The binder covers a mostly helical surface of a bacterial uracil-DNA glycosylase-like domain-containing protein, where a hydrophobic patch lies beside acidic side chains. The binder is a nanobody, numbered sequentially along its chain. Every structure and outcome here comes from a prediction model, and none from an experiment.

Target: MFEDIPKSLGNMKVREERHRLLEMPHIAPLTSFVHALREEMGSDYAIPYFDPLDGGIVAPMLFLLEAPGPKAVASGFISRNNPDETAKNTFLLTKEAGIDRKSTVLWNVVPWYIGSGSKIRPATIQDIKPALDSLRLLLSMLTKLQSIVLVGCKAALVESDVRRMHPAIKVFKISHPSPLFVNRLPGNREKLLEEIKRVAHAEIQL

Starting nanobody: QVQLVESGGGLVQAEGSLRLSCLVSGDILDIYILGWYRQAPGKQREFVARITSADVSSYADSVRGRFTISKDNSKKTLYLQMGSLQPEDTAVYYCRLYSGGAYWGQGTQVTVSS

Here is the predicted structure of the unmutated complex.
Amino acid sequence: MFEDIPKSLGNMKVREERHRLLEMPHIAPLTSFVHALREEMGSDYAIPYFDPLDGGIVAPMLFLLEAPGPKAVASGFISRNNPDETAKNTFLLTKEAGIDRKSTVLWNVVPWYIGSGSKIRPATIQDIKPALDSLRLLLSMLTKLQSIVLVGCKAALVESDVRRMHPAIKVFKISHPSPLFVNRLPGNREKLLEEIKRVAHAEIQL
Amino acid sequence: QVQLVESGGGLVQAEGSLRLSCLVSGDILDIYILGWYRQAPGKQREFVARITSADVSSYADSVRGRFTISKDNSKKTLYLQMGSLQPEDTAVYYCRLYSGGAYWGQGTQVTVSS
């Protein structure tokens, strides 16, 4: 069964297989990061894992979104294979832009769910400030990182913090792959695709 | 096999200082997290401080500014320098390692007298 397709993490067997990969060398330090963060924050915080199908600690690109959605909480992973439209758009657009998922790691400015039940709420400064310590620790562990892509308006709020944490890092800002943006106006999908292509071209090296 | 052995605990007066050590033995990953947790009598174990393999550290709010986490890679030792100690800091302090797995030390008692 192909597990690397849109929405595949809606399937329990696929989730079980993904869980078996959490200690593979490229992802194990990030799994450790999640365990450490869960122990720090306590059981009231839902913090999904990094996706083992992505590049983990060897990835040159970090895509940083706002916070986990309810499908990420349900699947247990921050993944472009989650059964939601934002994840599907992320999967399709990064592939169309020619970005190998093994060159990427996906994460969030706020690593824990900030919604109620099935409805996420927008992150506030009260959410972001405590999360910046975890981001600083994460960036120190992503030793191959060359660029950070801030995805959407809320992630863009941390640009100055990111540049301070990693002064040499290339920082990009792109539109959010949510269907609320992508489907709102004709051309929004193509705009986002071009933004992602600029990121892809900047990572090409001789 | 990985082992963590804490030392340096003891009895100290309020406003005093103490330095804890944790000797790390065994094969560990190049990218890891070391930390300190503590457990006071009748309370849940709580986070105190952590440091990554790249020497980036973070602290619980209750100890920020008073405690310093550090490590010496050549001695394979994690440290916690504790200053301005208060009776509320009385606890068993545990070394924690995340390196392909997660490991605890046996703990060292810190008692702060008023």
């Amino acid at each position: 069964m192909f597990e690397d397709i849109p929405k595949s993490l809606g399937n329990m067997k696929v989730r079980e297989e993904r869980h078996r990969l959490l200690e593979m060398p490229h992802i194990a330090p990030l799994t450790s990061f999640v365990h450490a963060l869960r122990e720090e924050m306590g059981s009231d915080y839902a913090i999904p894992y990094f996706d083992p199908l992505d590049g983990g600690i060897v990835a040159p690109m970090l895509f940083l979104l706002e916070a986990p959605g309810p499908k990420a909480v349900a699947s247990g992973f921050i993944s472009r294979n989650n059964p939601d439209e934002t994840a599907k758009n992320t999967f399709l657009l990064t592939k169309e832009a020619g970005i190998d998922r093994k060159s990427t790691v996906l994460w969030n400015v706020v690593p824990w769910y900030i919604g109620s039940g099935s409805k996420i709420r927008p992150a506030t400064i009260q959410d972001i400030k405590p999360a910046l310590d975890s981001l600083r620790l994460l960036l120190s562990m992503l030793t191959k990182l060359q660029s950070i892509v801030l995805v959407g308006c809320k992630a863009a709020l941390v640009e100055s913090d990111v540049r301070r944490m990693h002064p040499a890092i290339k920082v990009f800002k792109i539109s959010h792959p949510s269907p609320l943006f992508v489907n709102r106006l004709p051309g929004n999908r193509e705009k986002l695709l071009e933004e992602i292509k600029r990121v892809a071209h900047a990572e090409i090296q001789l | 096999q990985v082992q963590l052995v804490e030392s340096g605990g003891g009895l100290v007066q309020a406003e005093g200082s103490l330095r804890l050590s944790c000797l790390v033995s065994g094969d560990i990953l190049d990218i890891y997290i070391l930390g300190w947790y503590r457990q006071a009598p009748g309370k849940q174990r709580e986070f105190v401080a952590r440091i990554t393999s790249a020497d980036v550290s973070s602290y619980a709010d209750s100890v920020r500014g008073r405690f310093t986490i550090s490590k010496d890679n050549s001695k394979k030792t994690l440290y916690l320098q504790m200053g301005s100690l208060q009776p509320e800091d009385t606890a068993v302090y545990y070394c924690r390692l995340y390196s392909g797995g997660a490991y605890w030390g046996q703990g060292t008692q810190v008692t702060v007298s008023s």

Each design adds substitutions to the baseline, the best design so far.

Q: Binder I33, in CDR1, packs against target F33 and M141. What does I33L do?

A: It is predicted to improve binding and becomes the baseline. Leucine keeps both partners. Binder Y32 gains target A28 and P29, and binder Y37 hydrogen-bonds to target E39, while binder I31 leaves target P29 and M141 and binder R50 leaves target L137. Moving the side chain's branch outward may let CDR1 settle more favorably.

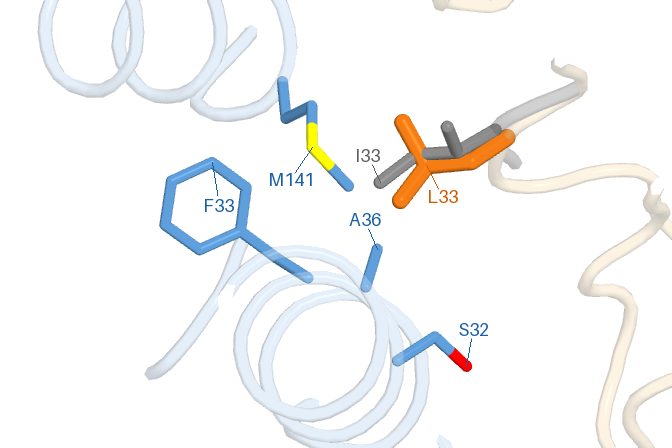
I33L beside target S32, F33, A36 and M141, with the old side chain gray, the new one orange and target residues blue. These views use one predicted model apiece and draw its polar contacts as dashes; a bond that most other predictions lack is treated as absent in the text.

Q: Binder S57, in CDR2, makes a backbone hydrogen bond with target R136. How does S57Y fare?

A: Predicted binding is reduced. The hydrogen bond survives, but binder T52 loses target M141. The added bulk may disturb the loop without offering a new contact.

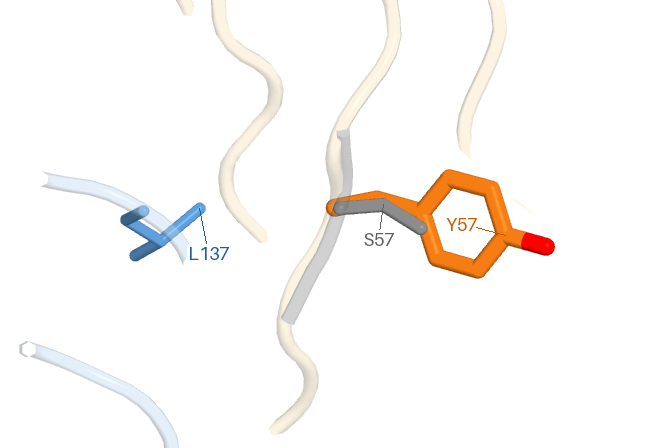
S57Y near target L137.

Q: Binder L33 touches target F33 and M141, while A102 in CDR3 has no lasting contact. What follows from L33I/A102G?

A: The pair is predicted to bind worse. Binder I31 returns to the target, Y32 leaves target A28 and P29, and Y37 loses its hydrogen bond. This largely reverses the earlier shift, pointing to isoleucine, though glycine may contribute.

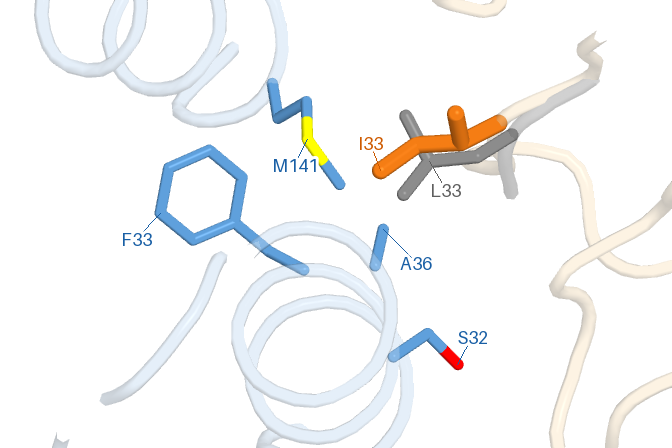
L33I beside target S32, F33, A36 and M141.

Q: What about S57I, at the binder serine whose backbone bonds to target R136?

A: It is predicted to impair binding severely, and no reliable pose emerges. As with tyrosine, a larger side chain may distort CDR2, and isoleucine's branching near the backbone could worsen that.

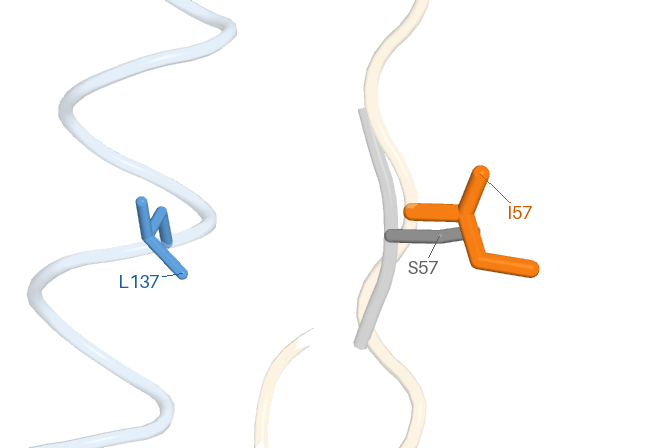
S57I near target L137.

Q: Binder T52 packs on target L137 and M141 and hydrogen-bonds to S140. Binder Y98, in CDR3, lies against target S32 and A36 and hydrogen-bonds to E39. How does T52V/Y98K compare?

A: It is strongly disfavored by the calculation, which cannot place it confidently. Valine lacks threonine's hydroxyl and lysine lacks tyrosine's flat ring, so either loss could be responsible.

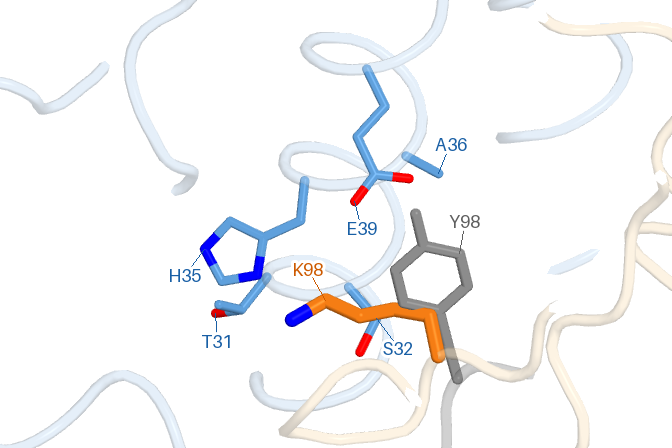
Y98K laid onto the baseline pose, with target S32, H35, A36 and E39.

Q: Binder R96, in CDR3, forms a salt bridge with target E39. What is the effect of R96F?

A: Predicted binding is greatly reduced, and the pose becomes uncertain. Phenylalanine offers the carboxylate neither charge nor a hydrogen bond donor, a likely cause.

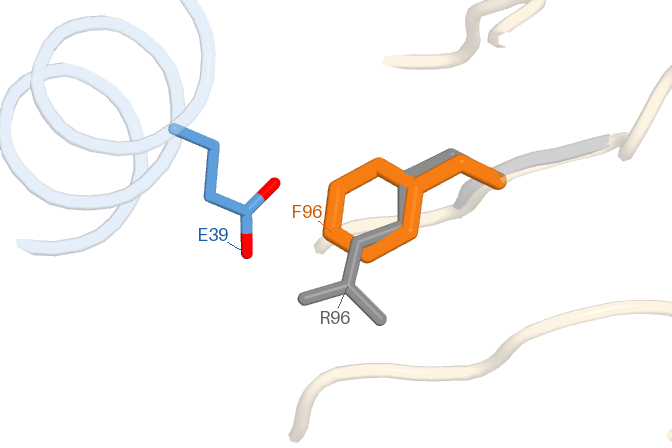
R96F beside target E39.

Q: Binder Y32, in CDR1, rests on target A28, P29 and S32, and binder R96 pairs with target E39. What does Y32W/R96L do?

A: This design is predicted to bind far worse, with no dependable pose. Losing the charge could suffice, so tryptophan's own effect is unknown.

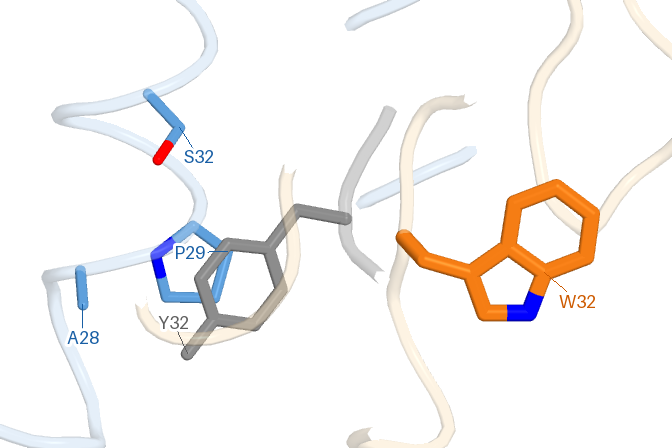
Y32W beside target A28, P29 and S32.

Q: Binder V56, in CDR2, nestles against target R136, L137 and S140, while binder R96 bridges to target E39. How does V56Y/R96K fare?

A: It is predicted to diminish binding sharply, leaving the placement unresolved. Tyrosine may be too large for valine's niche, or lysine may replace arginine poorly.

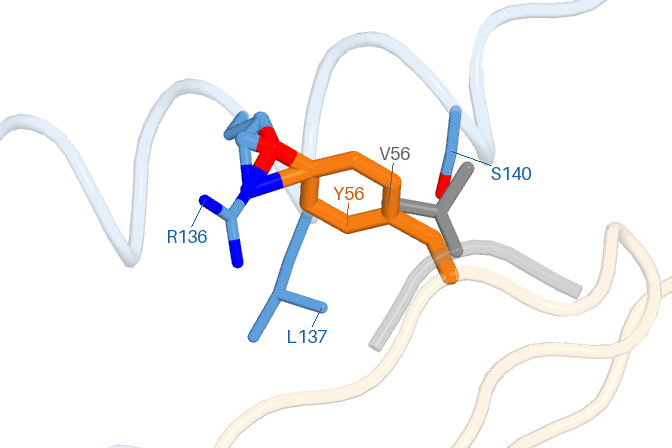
V56Y beside target R136, L137 and S140.

Q: Binder R50, in CDR2, forms a salt bridge with target E40, packs on A36 and hydrogen-bonds to its backbone. What happens with R50V?

A: The calculation strongly disfavors it. Valine only grazes target L137, and binder S58 loses target D133. A short, nonpolar side chain apparently cannot replace arginine's reach and charge.

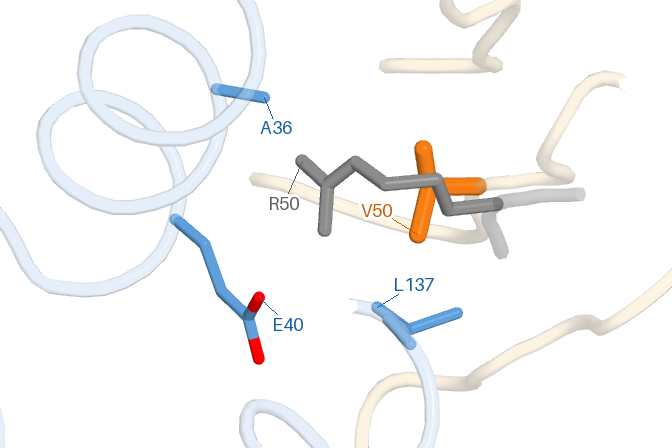
R50V with target A36, E40 and L137.

Q: Binder R50 and R96 pair with target E40 and E39, respectively. What comes of R50Q/R96L?

A: Predicted binding is much reduced, with no convincing pose. Both replacements are neutral, probably leaving the glutamates poorly partnered, though their effects cannot be separated.

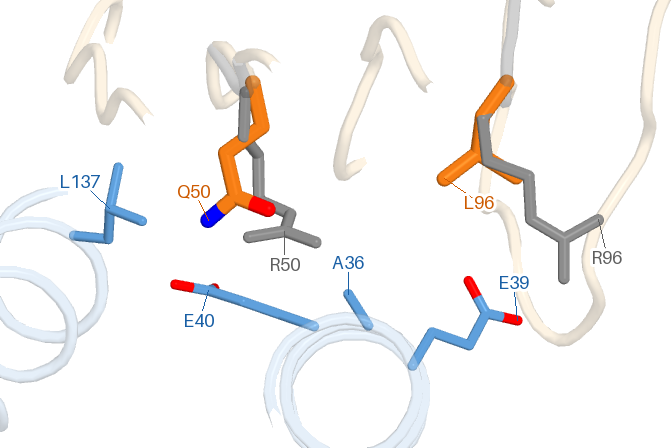
R50Q/R96L laid onto the baseline pose, with target A36, E39, E40 and L137.

Q: Binder S58, in CDR2, touches target D133 and L137. What does S58Y change?

A: It is predicted to impair binding. Tyrosine keeps both partners and adds packing and a hydrogen bond with target E40. However, binder I31 regains its contacts, Y32 leaves target A28 and P29, and Y37 loses its bond to target E39. The ring may shift the nanobody toward its less favored starting arrangement.

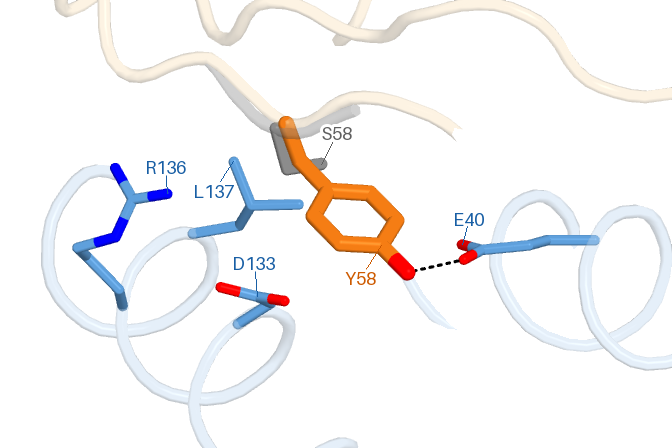
S58Y among target E40, D133, R136 and L137.

Q: Binder T52 contacts target L137, S140 and M141, and binder R96 pairs with target E39. How does T52I/R96H compare?

A: It is predicted to bind much worse and finds no trustworthy pose. Isoleucine removes a hydroxyl, and histidine is shorter than arginine and mostly neutral. Either could explain the drop.

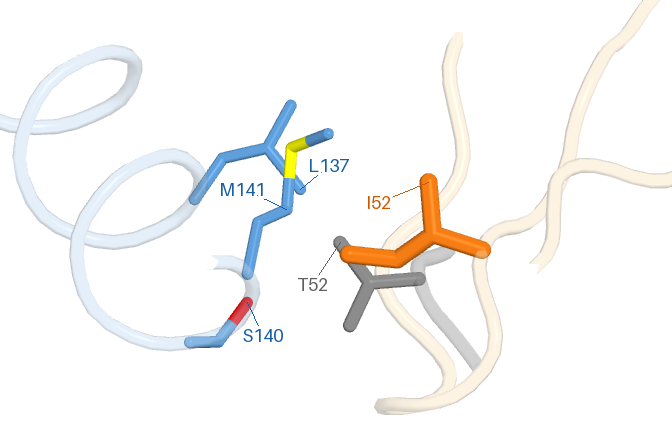
T52I beside target L137, S140 and M141.

Q: Binder Y32 covers target A28, P29 and S32, while Y59 in CDR2 just brushes target D133. What about Y32N/Y59L?

A: The pair is predicted to diminish binding greatly. Asparagine keeps target P29 and hydrogen-bonds to S32 but loses A28, and leucine makes no stable contact. At target D133, binder S58 trades packing for a hydrogen bond, and binder R64 loses its salt bridge. Both the missing ring at 32 and the broken bridge are plausible causes.

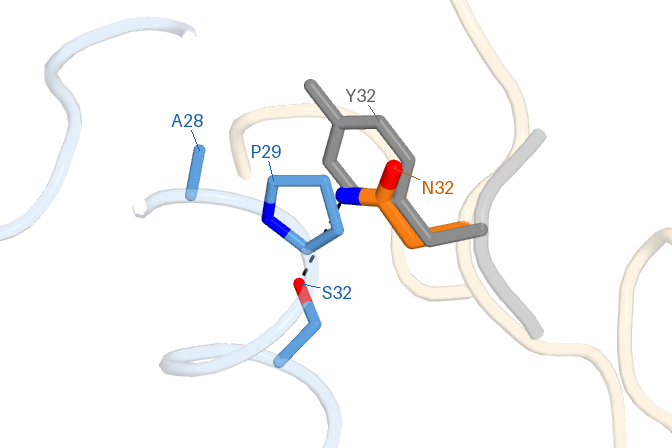
Y32N beside target A28, P29 and S32.

Q: Binder L33 sits against target F33 and M141, and binder Y59 skims target D133. What does L33E/Y59W do?

A: Predicted binding is heavily reduced, and the model cannot settle on a pose. Burying glutamate against a hydrophobic patch is probably costly, although tryptophan may share the blame.

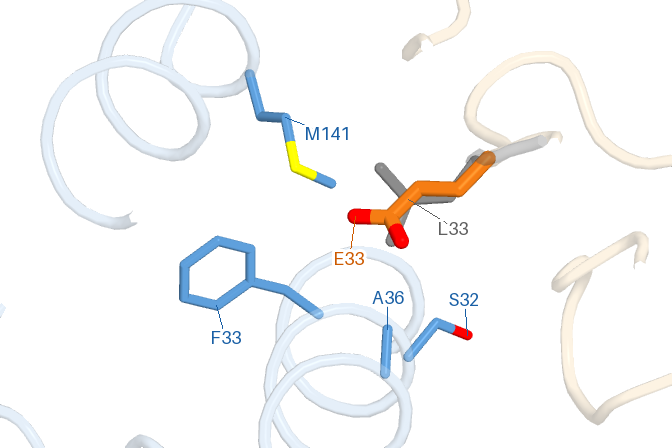
L33E laid onto the baseline pose, with target S32, F33, A36 and M141.

Q: Binder R96 forms its salt bridge with target E39. How does R96K fare alone?

A: It is predicted to bind worse, though lysine retains the bridge. Arginine's broader guanidinium group may hold the carboxylate better. The drop is smaller than for V56Y/R96K, suggesting that V56Y added to that penalty.

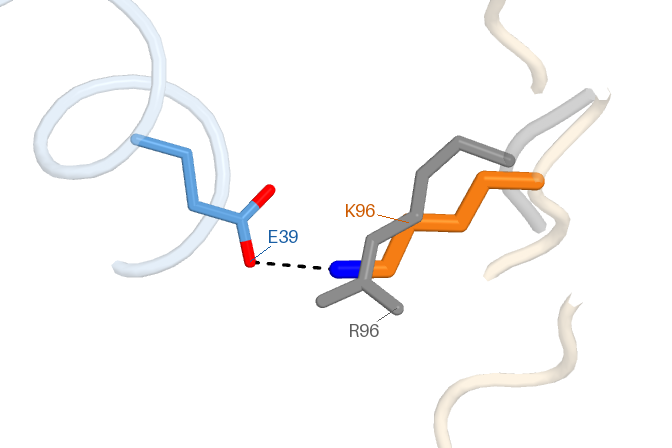
R96K beside target E39.

Q: In CDR2, binder S53 has no persistent contact and A54 scarcely reaches target S140. What follows from S53M/A54Q?

A: The pair is predicted to boost binding and becomes the baseline. Glutamine packs against target S140 and T143, binder Y98 adds packing on target E39, and methionine makes no steady contact. Glutamine's reach is a plausible reason, but neither substitution is tested alone.

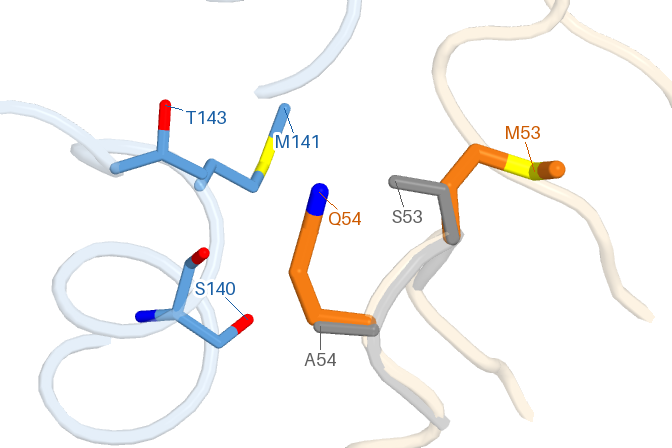
S53M/A54Q near target S140, M141 and T143.

Q: Binder Y32 lies on target A28, P29 and S32. What is the effect of Y32R?

A: The calculation disfavors it. Arginine keeps those partners, adds a salt bridge with target E23, and hydrogen-bonds to S32 and the backbone of A28. Binder Y98 also gains target H35. These contacts do not explain the result, though a rigid ring may suit this surface better than a flexible, charged chain.

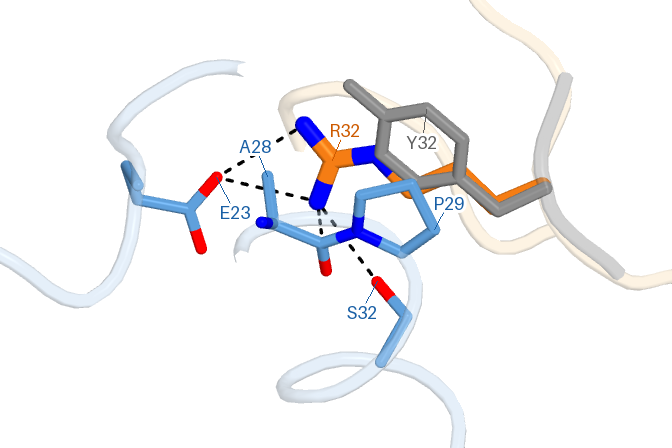
Y32R among target E23, A28, P29 and S32.

The best design overall carries I33L/S53M/A54Q. It is predicted to bind far better than the starting nanobody, with a confidently modelled interface.

Final nanobody: QVQLVESGGGLVQAEGSLRLSCLVSGDILDIYLLGWYRQAPGKQREFVARITMQDVSSYADSVRGRFTISKDNSKKTLYLQMGSLQPEDTAVYYCRLYSGGAYWGQGTQVTVSS

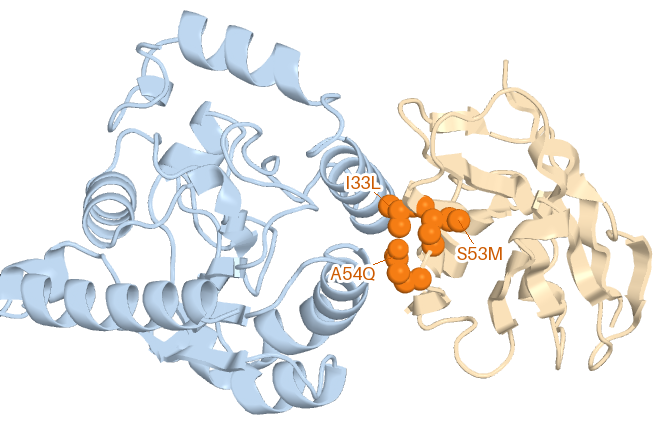
The final complex, with the target pale blue, the binder pale orange and the substituted side chains as orange spheres.

Against this target, the predictions favor arginines at binder 50 and 96, facing target E40 and E39. Binder Y37, F47 and Y98 surround those glutamates, and binder R64 pairs with target D133. Leucine is preferred at binder 33, against target F33 and M141, with tyrosine at 32 over target A28 and P29. Along the target helix bearing R136, L137 and S140, the favored design keeps compact binder residues T52, V56, S57 and S58, and extends to target T143 with Q54, accompanied by M53.

The predictions argue against replacing either arginine at 50 or 96, adding bulk at 57 or 58, and probably also enlarging 56 or putting a charge at 33. Extra polar contacts at binder 32 or 58 do not by themselves improve predicted binding.